A surface that mixes aromatic and aliphatic side chains with arginines poses a double problem: a binder must cover the oily groups without stranding the charges beside them. The site examined here, on a HEAT repeat protein from Leptospira weilii (possibly a single domain of it), was of this kind. Every structure and every statement about binding below came from computation, not experiment.

Target sequence: MAFFIKILVFLLRIWYRLYVFRKAFENLILYTRTNMSNASLRDQVARLATTDPEAAYERAKRIDAPWYRTQALSHVAKHMRPDAKSIKVLKESLQTAKSQDDPYAVCASSAWPIAVLIQRAQYKLAATEVKEAFSLSARIENRGSRAHALLFLPSPYPQIKRAFGIIRIKN

Starting minibinder sequence: DENEKIITNLLKQAKKMKEEILKSGDEDTEDILELFKAELKFVLMNDVDGISSKKADEYTEKVFA

Predicted starting complex, target first:
Amino acid sequence: MAFFIKILVFLLRIWYRLYVFRKAFENLILYTRTNMSNASLRDQVARLATTDPEAAYERAKRIDAPWYRTQALSHVAKHMRPDAKSIKVLKESLQTAKSQDDPYAVCASSAWPIAVLIQRAQYKLAATEVKEAFSLSARIENRGSRAHALLFLPSPYPQIKRAFGIIRIKN
Amino acid sequence: DENEKIITNLLKQAKKMKEEILKSGDEDTEDILELFKAELKFVLMNDVDGISSKKADEYTEKVFA
């Protein structure tokens, strides 16, 4: 319990600096991004999913980079009916995240499909995936990167969930 | 090209932010810088196409070397 409170206090103390840093780069990145980039393709999938999740799914499968494909698949599932097919897509998103060699990338990208599981009240699946990601975070050698990955993971503890939700909303 | 311009400007702003954190005199400066380094890695991976996790580490080390 004291360990999680320490993490929460540290994150709250530096949240403003992280927010300012991200806002400073936001306009530059958005203005210069091309329509053919993997980041742009992810965003196109997210928009298409709101009206045609089946077409969005087919497009998401063609994104090569697992960092962006994980996010795209989670966006597809977010807009599908909450049935077994949507859960299959979320599991595919999680598998895509786990294909990455960098444990930071696995933990950080897993937050997107886990958030959709929680939104859908799939709490047992979400808790399983959070526990796996948390265990994997021990392999992140750099303390800053490990703490940053934990910023994105949903937590079973209410106070930590709120802090993670605030940071994700701002992204 | 476009990616080179984006990366150059991002690293320039990151160096400015690093200098501001160092000037702050905060007793947690070392931990804040480590988390800021990780935030730079995230931004490179999430918003700059063609940047692998390994390449993002290389760029962030240029700022913090």
């Amino acid at each position: 319990m004291a360990f999680f409170i320490k993490i929460l206090v540290f994150l709250l103390r530096i949240w403003y600096r992280l927010y300012v840093f991200r806002k400073a780069f936001e306009n530059l990145i958005l203005y210069t991004r091309t329509n053919m980039s993997n980041a742009s393709l992810r965003d196109q999938v997210a928009r298409l999913a709101t009206t045609d999740p089946e077409a969005a799914y087919e497009r998401a499968k063609r994104i090569d980079a697992p960092w962006y494909r994980t996010q795209a698949l989670s966006h597809v599932a977010k807009h599908m009916r909450p049935d077994a097919k949507s859960i299959k897509v979320l599991k595919e998103s999680l598998q895509t995240a786990k294909s990455q060699d960098d444990p930071y990338a696995v933990c950080a990208s897993s937050a997107w499909p886990i958030a959709v599981l929680i939104q859908r009240a799939q709490y047992k699946l979400a808790a399983t995936e959070v526990k796996e990601a948390f265990s994997l975070s021990a392999r992140i050698e750099n303390r800053g990167s490990r703490a940053h990955a934990l910023l994105f993971l949903p937590s079973p503890y209410p106070q930590i969930k709120r802090a993670f939700g605030i940071i994700r909303i701002k992204n | 090209d476009e990616n080179e311009k984006i990366i150059t400007n991002l690293l320039k702003q990151a160096k400015k932010m690093k200098e501001e954190i160092l000037k702050s005199g905060d007793e947690d400066t070392e931990d804040i810088l480590e988390l800021f380094k990780a935030e730079l890695k995230f931004v490179l991976m999430n918003d700059v196409d063609g940047i692998s996790s390994k390449k993002a580490d290389e760029y962030t080390e240029k700022v913090f070397a």

The 65-residue starting design had no reliable modelled pose. Each mutant was built on, and compared with, the best design so far, called the reference. All swaps were in the binder, and target residues are identified as such.

The mutant F36→A/E39→L was predicted to bind more weakly than the start. It removed a ring and a charge from helix 2, but neither design docked reliably, so contacts offered no explanation.

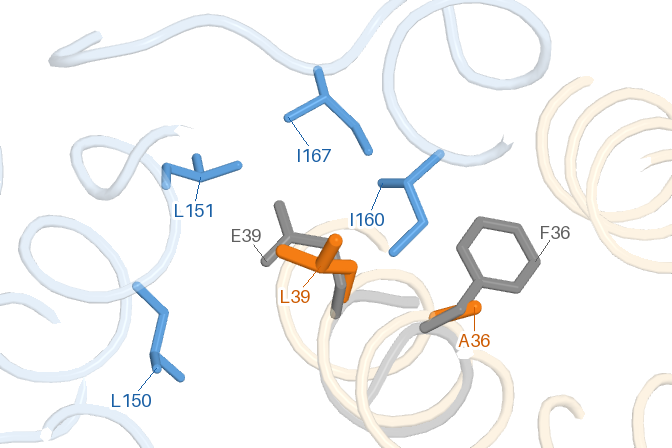
E39→L and F36→A near target L150, L151, I160 and I167, with the old binder laid onto the new pose; old side chains are gray, new ones orange and target residues blue. Each close-up shows one of several predicted models, with close polar atoms joined by dashes; some don't hold up in repeat predictions, and the text doesn't count them.

I21→R/E39→M/F42→N/D49→W was inferior by the score. These swaps spanned helix 1, helix 2 and the following loop, and the pose remained uncertain.

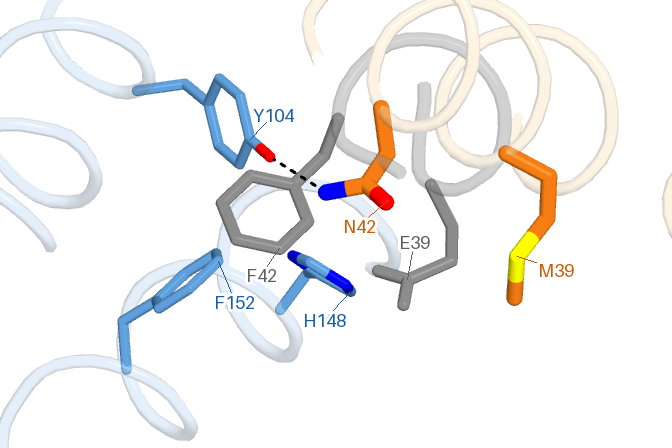
F42→N and E39→M near target Y104, H148 and F152, with the old binder laid onto the new pose.

Weaker binding was also predicted for F36→L/F42→H/D47→G/D49→E. Both phenylalanines of helix 2 were replaced, again without yielding a dependable placement to interpret.

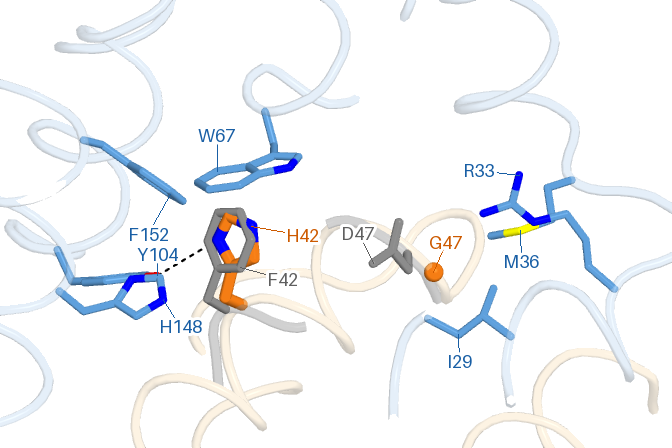
F42→H and D47→G with target I29, R33, W67, Y104 and H148.

M17→Q/I32→M was predicted to bind more tightly and became the reference. A credible pose emerged, with Q17 in helix 1 against target F21, and M32 in helix 2 against target R13, I14 and R17. Flexible methionine may have suited the hydrocarbon stems of those arginines, although neither swap was tested alone.

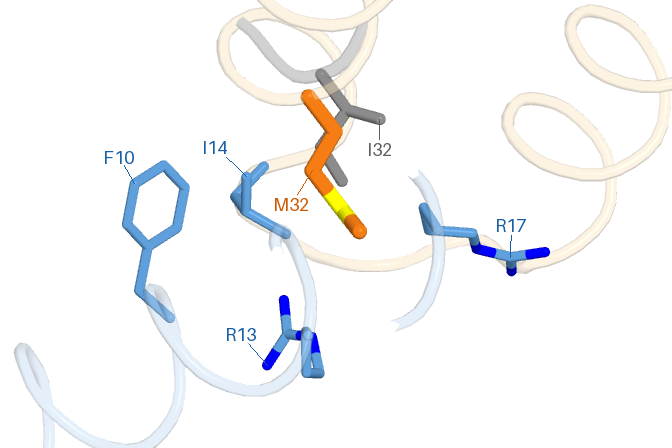
I32→M with target F10, R13, I14 and R17.

D47→I/D49→S was far inferior by the score, and the pose became uncertain. At the end of helix 2, D47 had touched target I29 and formed a salt bridge with target R33, while loop residue D49 had hydrogen-bonded to target N38. Isoleucine could not pair with arginine, and serine may have been too short to replace D49.

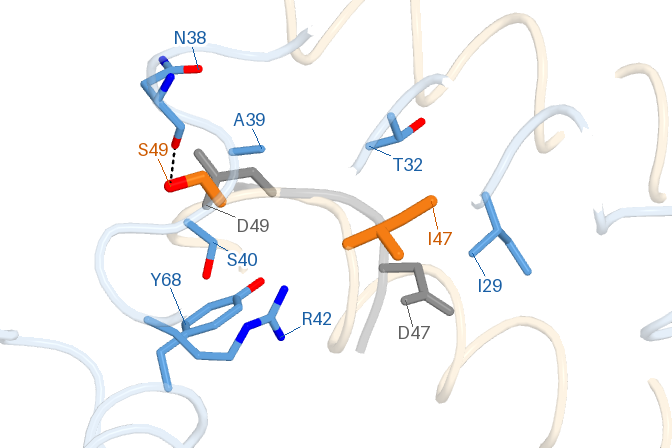
D47→I and D49→S with target I29, T32, N38, R42 and Y68.

For E39→A/V43→L, the prediction was much weaker binding. In helix 2, E39 had lain against target L18 and F21, with a salt bridge to target R22 and a hydrogen bond to target H148; V43 had touched target F25. The mutant lacked a settled pose, plausibly because alanine could supply neither polar interaction.

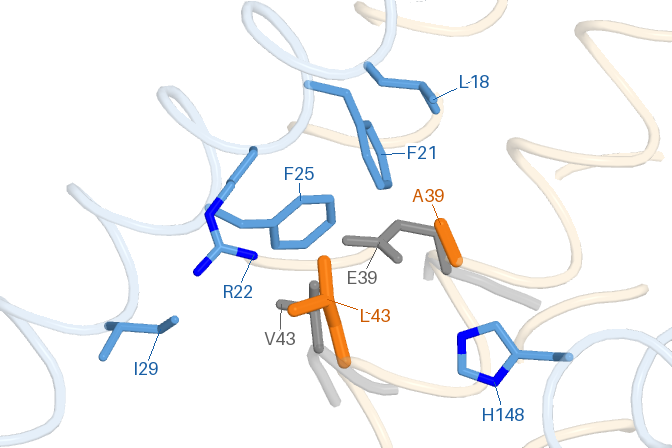
E39→A and V43→L with target L18, F21, R22, F25 and H148.

A14→S/Q17→M was inferior by the score. Both original helix 1 residues had rested on target F21, and the mutant no longer docked reliably. Since M32 remained, the result hinted that Q17 mattered, though a hydroxyl at 14 could also have been responsible.

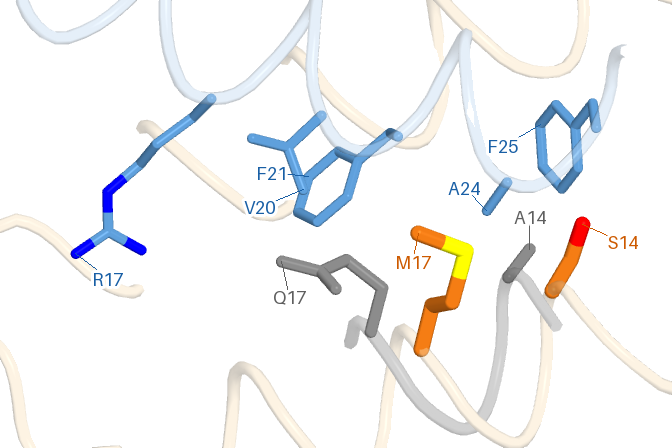
Q17→M and A14→S with target R17, V20, F21, A24 and F25.

E30→R/V43→I was predicted to bind more weakly. E30, early in helix 2, had only grazed target R143, and R30 found no steady partner. Residue 43 shifted from target F25 to target F21, and the V48 backbone gained a hydrogen bond to target Y68. These changes did not clearly explain the decline.

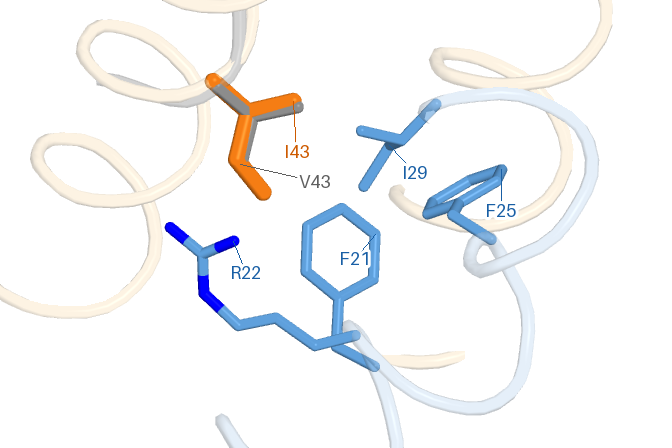
V43→I with target F21, R22, F25 and I29.

The score placed A14→L/Q17→R/L35→V/N46→E far below the reference. No reliable pose survived. Besides altering the residues on target F21, the swaps disturbed helix 2, where L35 had nestled among target F10, I14, A147 and H148, and N46 had hydrogen-bonded to target R42, W67 and Q71. Any of these changes could have contributed.

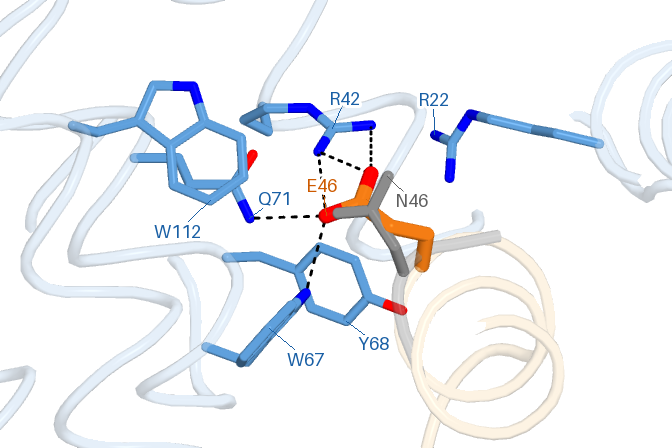
N46→E with target R42, W67, Y68 and Q71.

E30→R/F42→W was predicted to bind much more weakly. F42, in helix 2, had sat among target R22, W67, W112, H148 and F152. Because an earlier R30 mutant had kept a pose and this one did not, suspicion fell on tryptophan, perhaps a poor fit for this aromatic pocket.

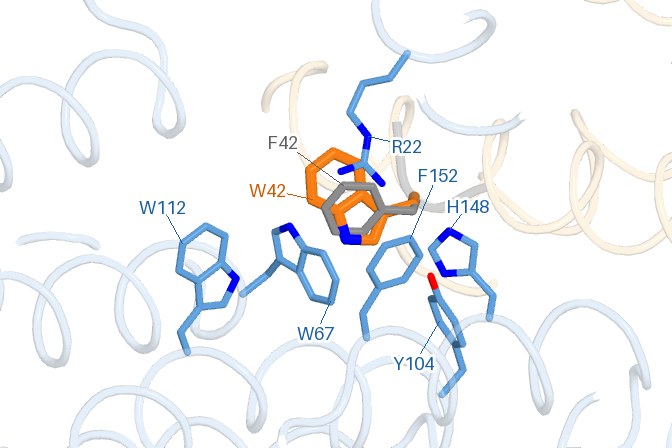
F42→W with target R22, W67, W112, H148 and F152.

Q17→D/V43→K/D47→Y proved far inferior by the score. Contacts with target F21, F25, I29 and R33 gave way to an uncertain pose. The swaps put charges beside aromatic rings and removed the acid paired with target R33, all plausible costs.

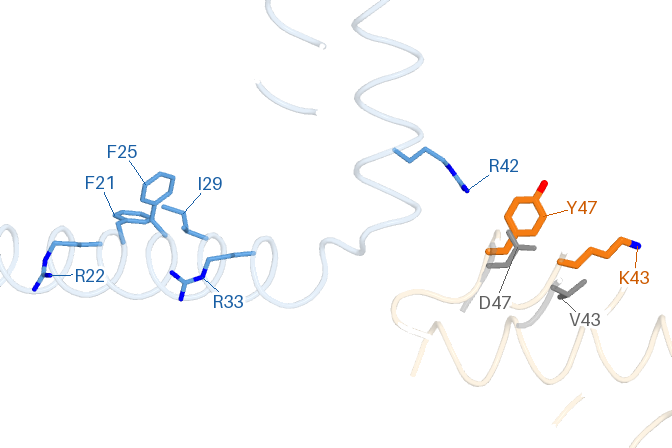
D47→Y and V43→K with target F21, F25, I29 and R33.

Much weaker binding was predicted for E27→N/E34→R/F36→T/N46→L, which could not be placed reliably. Loop residue E27 had lacked a steady partner, but E34 had hydrogen-bonded to target N142 and touched target R143, and F36 had met target F21. R34 may have been repelled, and leucine lacked the hydrogen-bonding amide of N46.

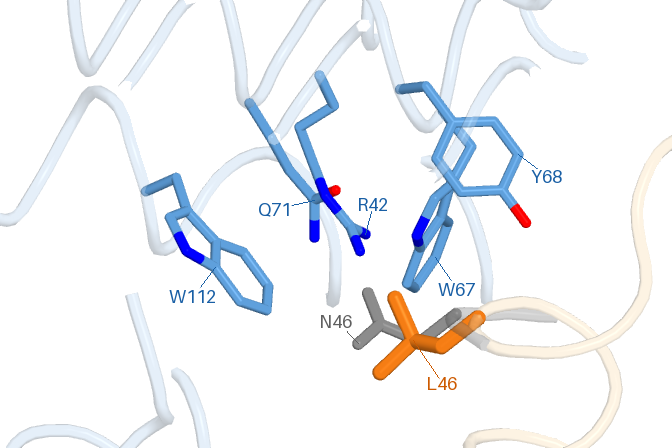
N46→L with target R42, W67, Y68 and Q71, the mutant laid onto the earlier design's pose.

S24→E/A38→G/D47→Q was superior by the score and replaced the reference. At the end of helix 1, S24 had scarcely reached target R17, whereas E24 formed salt bridges with target R13 and R17. Q47 stayed on target I29 and exchanged the salt bridge to target R33 for hydrogen bonds, suggesting that a charge was dispensable there. G38, in helix 2, only brushed target H148, on which alanine had rested. Elsewhere, E2 gained contact with target T32 and T34, while K41 lost its salt bridge to target D102.

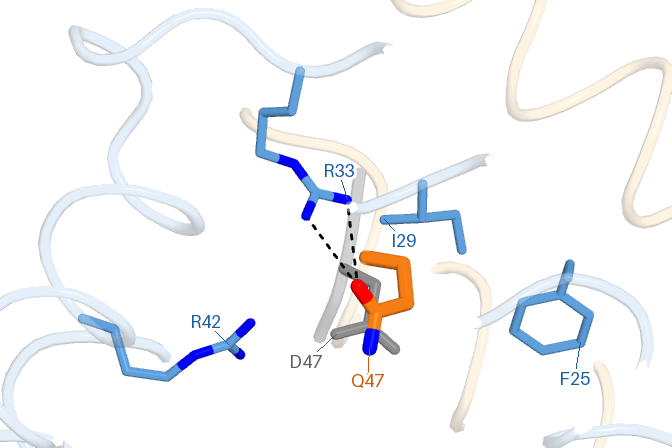
D47→Q with target F25, I29, R33 and R42.

K5→I/V43→Q was predicted to bind more tightly and was carried forward. In helix 1, K5 had made no lasting contact, but I5 lay against target L28 and T32, probably extending the nonpolar interface. Q43 touched target F21 and F25, as valine had in the reference, and Q47 also reached target F25. The share due to each swap was unresolved.

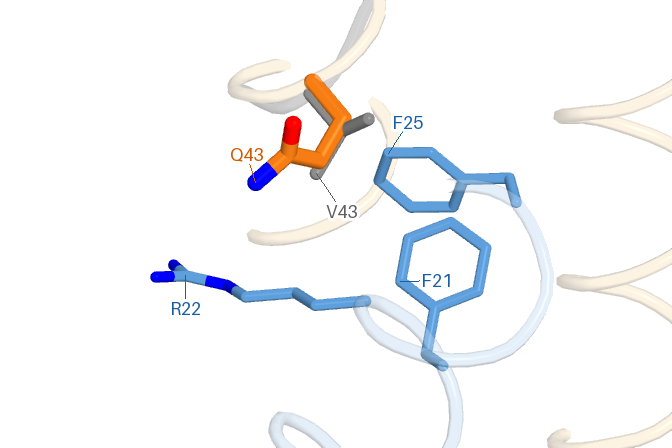
V43→Q with target F21, R22 and F25.

By the score, E20→Y/E24→P/L35→E was far inferior. In helix 1, E20 had touched target R17 and E24 had paired with target R13 and R17; neither replacement made steady contact, and proline may have distorted the helix. E35 left the largely nonpolar leucine site for target L18 and a salt bridge with target R168. Contacts along helix 1 shifted too, suggesting a displaced binder.

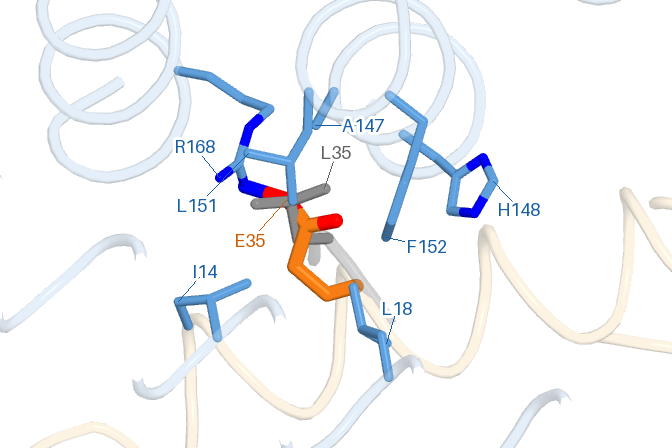
L35→E with target I14, L18, A147, H148, L151 and R168.

L35→A/Q43→A/Q47→F/D49→G was predicted to bind far more weakly, with no dependable pose. The alanines offered less surface to target F10, I14, F21 and F25, while the other swaps removed side chains that had hydrogen-bonded to target R33 and N38.

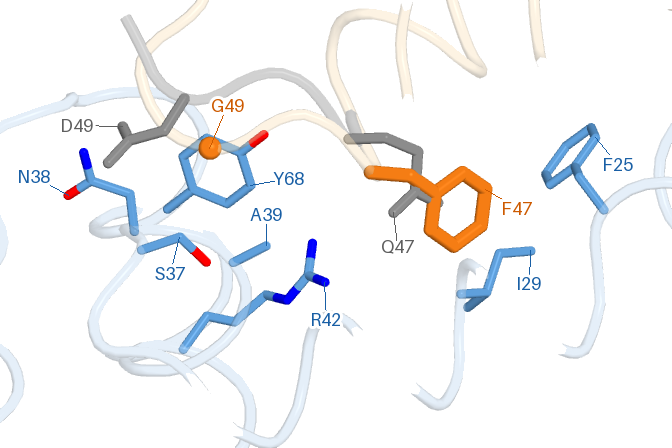
Q47→F and D49→G with target F25, I29, S37 and N38.

Tighter binding was predicted for E30→D/F36→M/K41→V/E61→D, which became the reference. M36 kept contact with target R17 and F21 but not L18, and V41 touched target Y104 as lysine had. D30 lost a salt bridge that E30 had by then formed with target R143, and D61 in helix 3 had no steady partner. The swapped residues thus explained little; the gain may have been indirect, as D26 reached target R13 and D57 hydrogen-bonded to target N142.

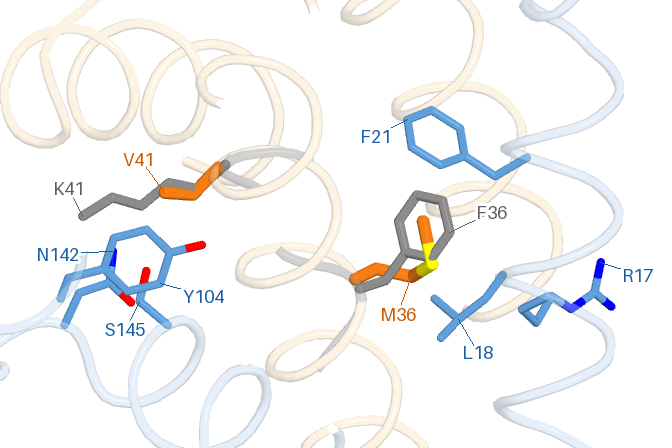
F36→M and K41→V with target R17, L18, F21 and Y104.

V41→K/Q43→N/D49→G came out far inferior by the score. K41 and N43 kept their predecessors' partners, but G49 lost the contact with target S37 and the hydrogen bonds to target N38, merely skimming target Y68. That loss was the likeliest cause, although Q17, M45 and D57 also lost contacts.

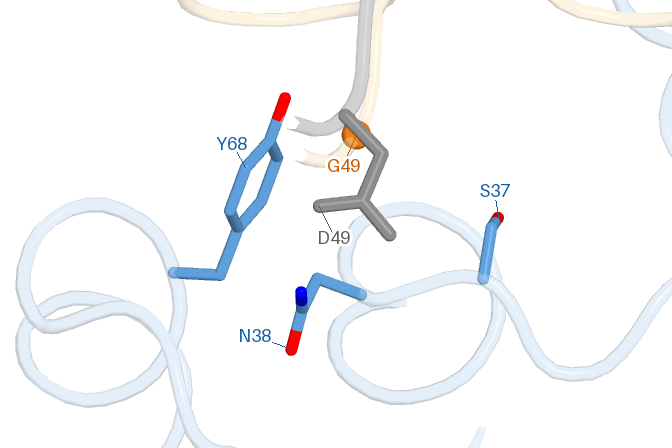
D49→G with target S37, N38 and Y68.

I5→L/L35→Q was predicted to bind much more weakly. L5 retained target T32 but lost target L28. Q35 kept target I14 and met target L151, but lost target F10, A147 and H148, consistent with a polar amide fitting poorly in a mostly nonpolar site.

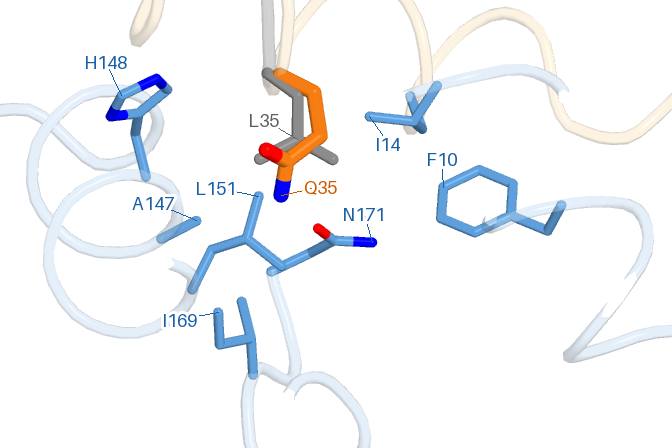
L35→Q with target F10, I14, A147, H148 and L151.

The best design overall carried K5→I/M17→Q/S24→E/E30→D/I32→M/F36→M/A38→G/K41→V/V43→Q/D47→Q/E61→D. It was far superior to the start by the score, and its interface was modelled with confidence.

Final minibinder sequence: DENEIIITNLLKQAKKQKEEILKEGDEDTDDMLELMKGELVFQLMNQVDGISSKKADEYTDKVFA

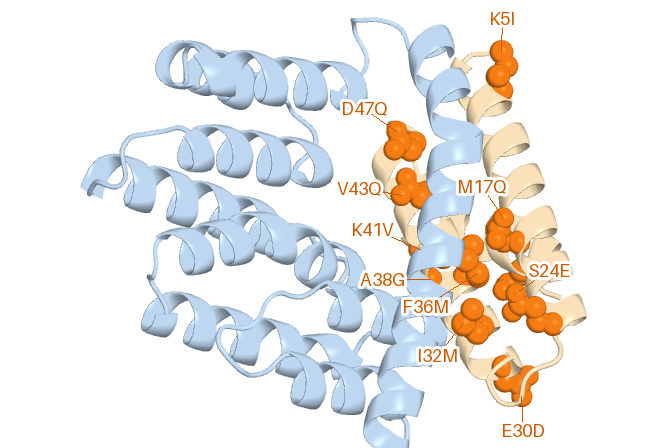
The whole final complex, with the target pale blue, the binder pale orange and side chains that differ from the start as orange spheres.

Because swaps were always made in groups, the preferences at single positions remained inferences. The predictions favored a nonpolar core on helix 2: M32 and L35 over target F10 and I14, M36 beside target F21, and F42 against target W67, W112 and H148. Helix 1 extended this surface with I5 on target L28 and a small A14 on target F21. Glutamines at 17, 43 and 47 suited the stretch lined by target F21, F25 and I29.

Around this core, the predictions favored matched polar partners: E24 for target R13 and R17, D26 and D28 for target R13, E39 for target R22 and H148, N46 for target R42, W67 and Q71, Q47 for target R33, and D49 for target N38. They disfavored mutants with a smaller or polar residue at 35, proline at 24, tryptophan at 42, a hydrophobic residue at 47, or any tested replacement of E39, N46 or D49.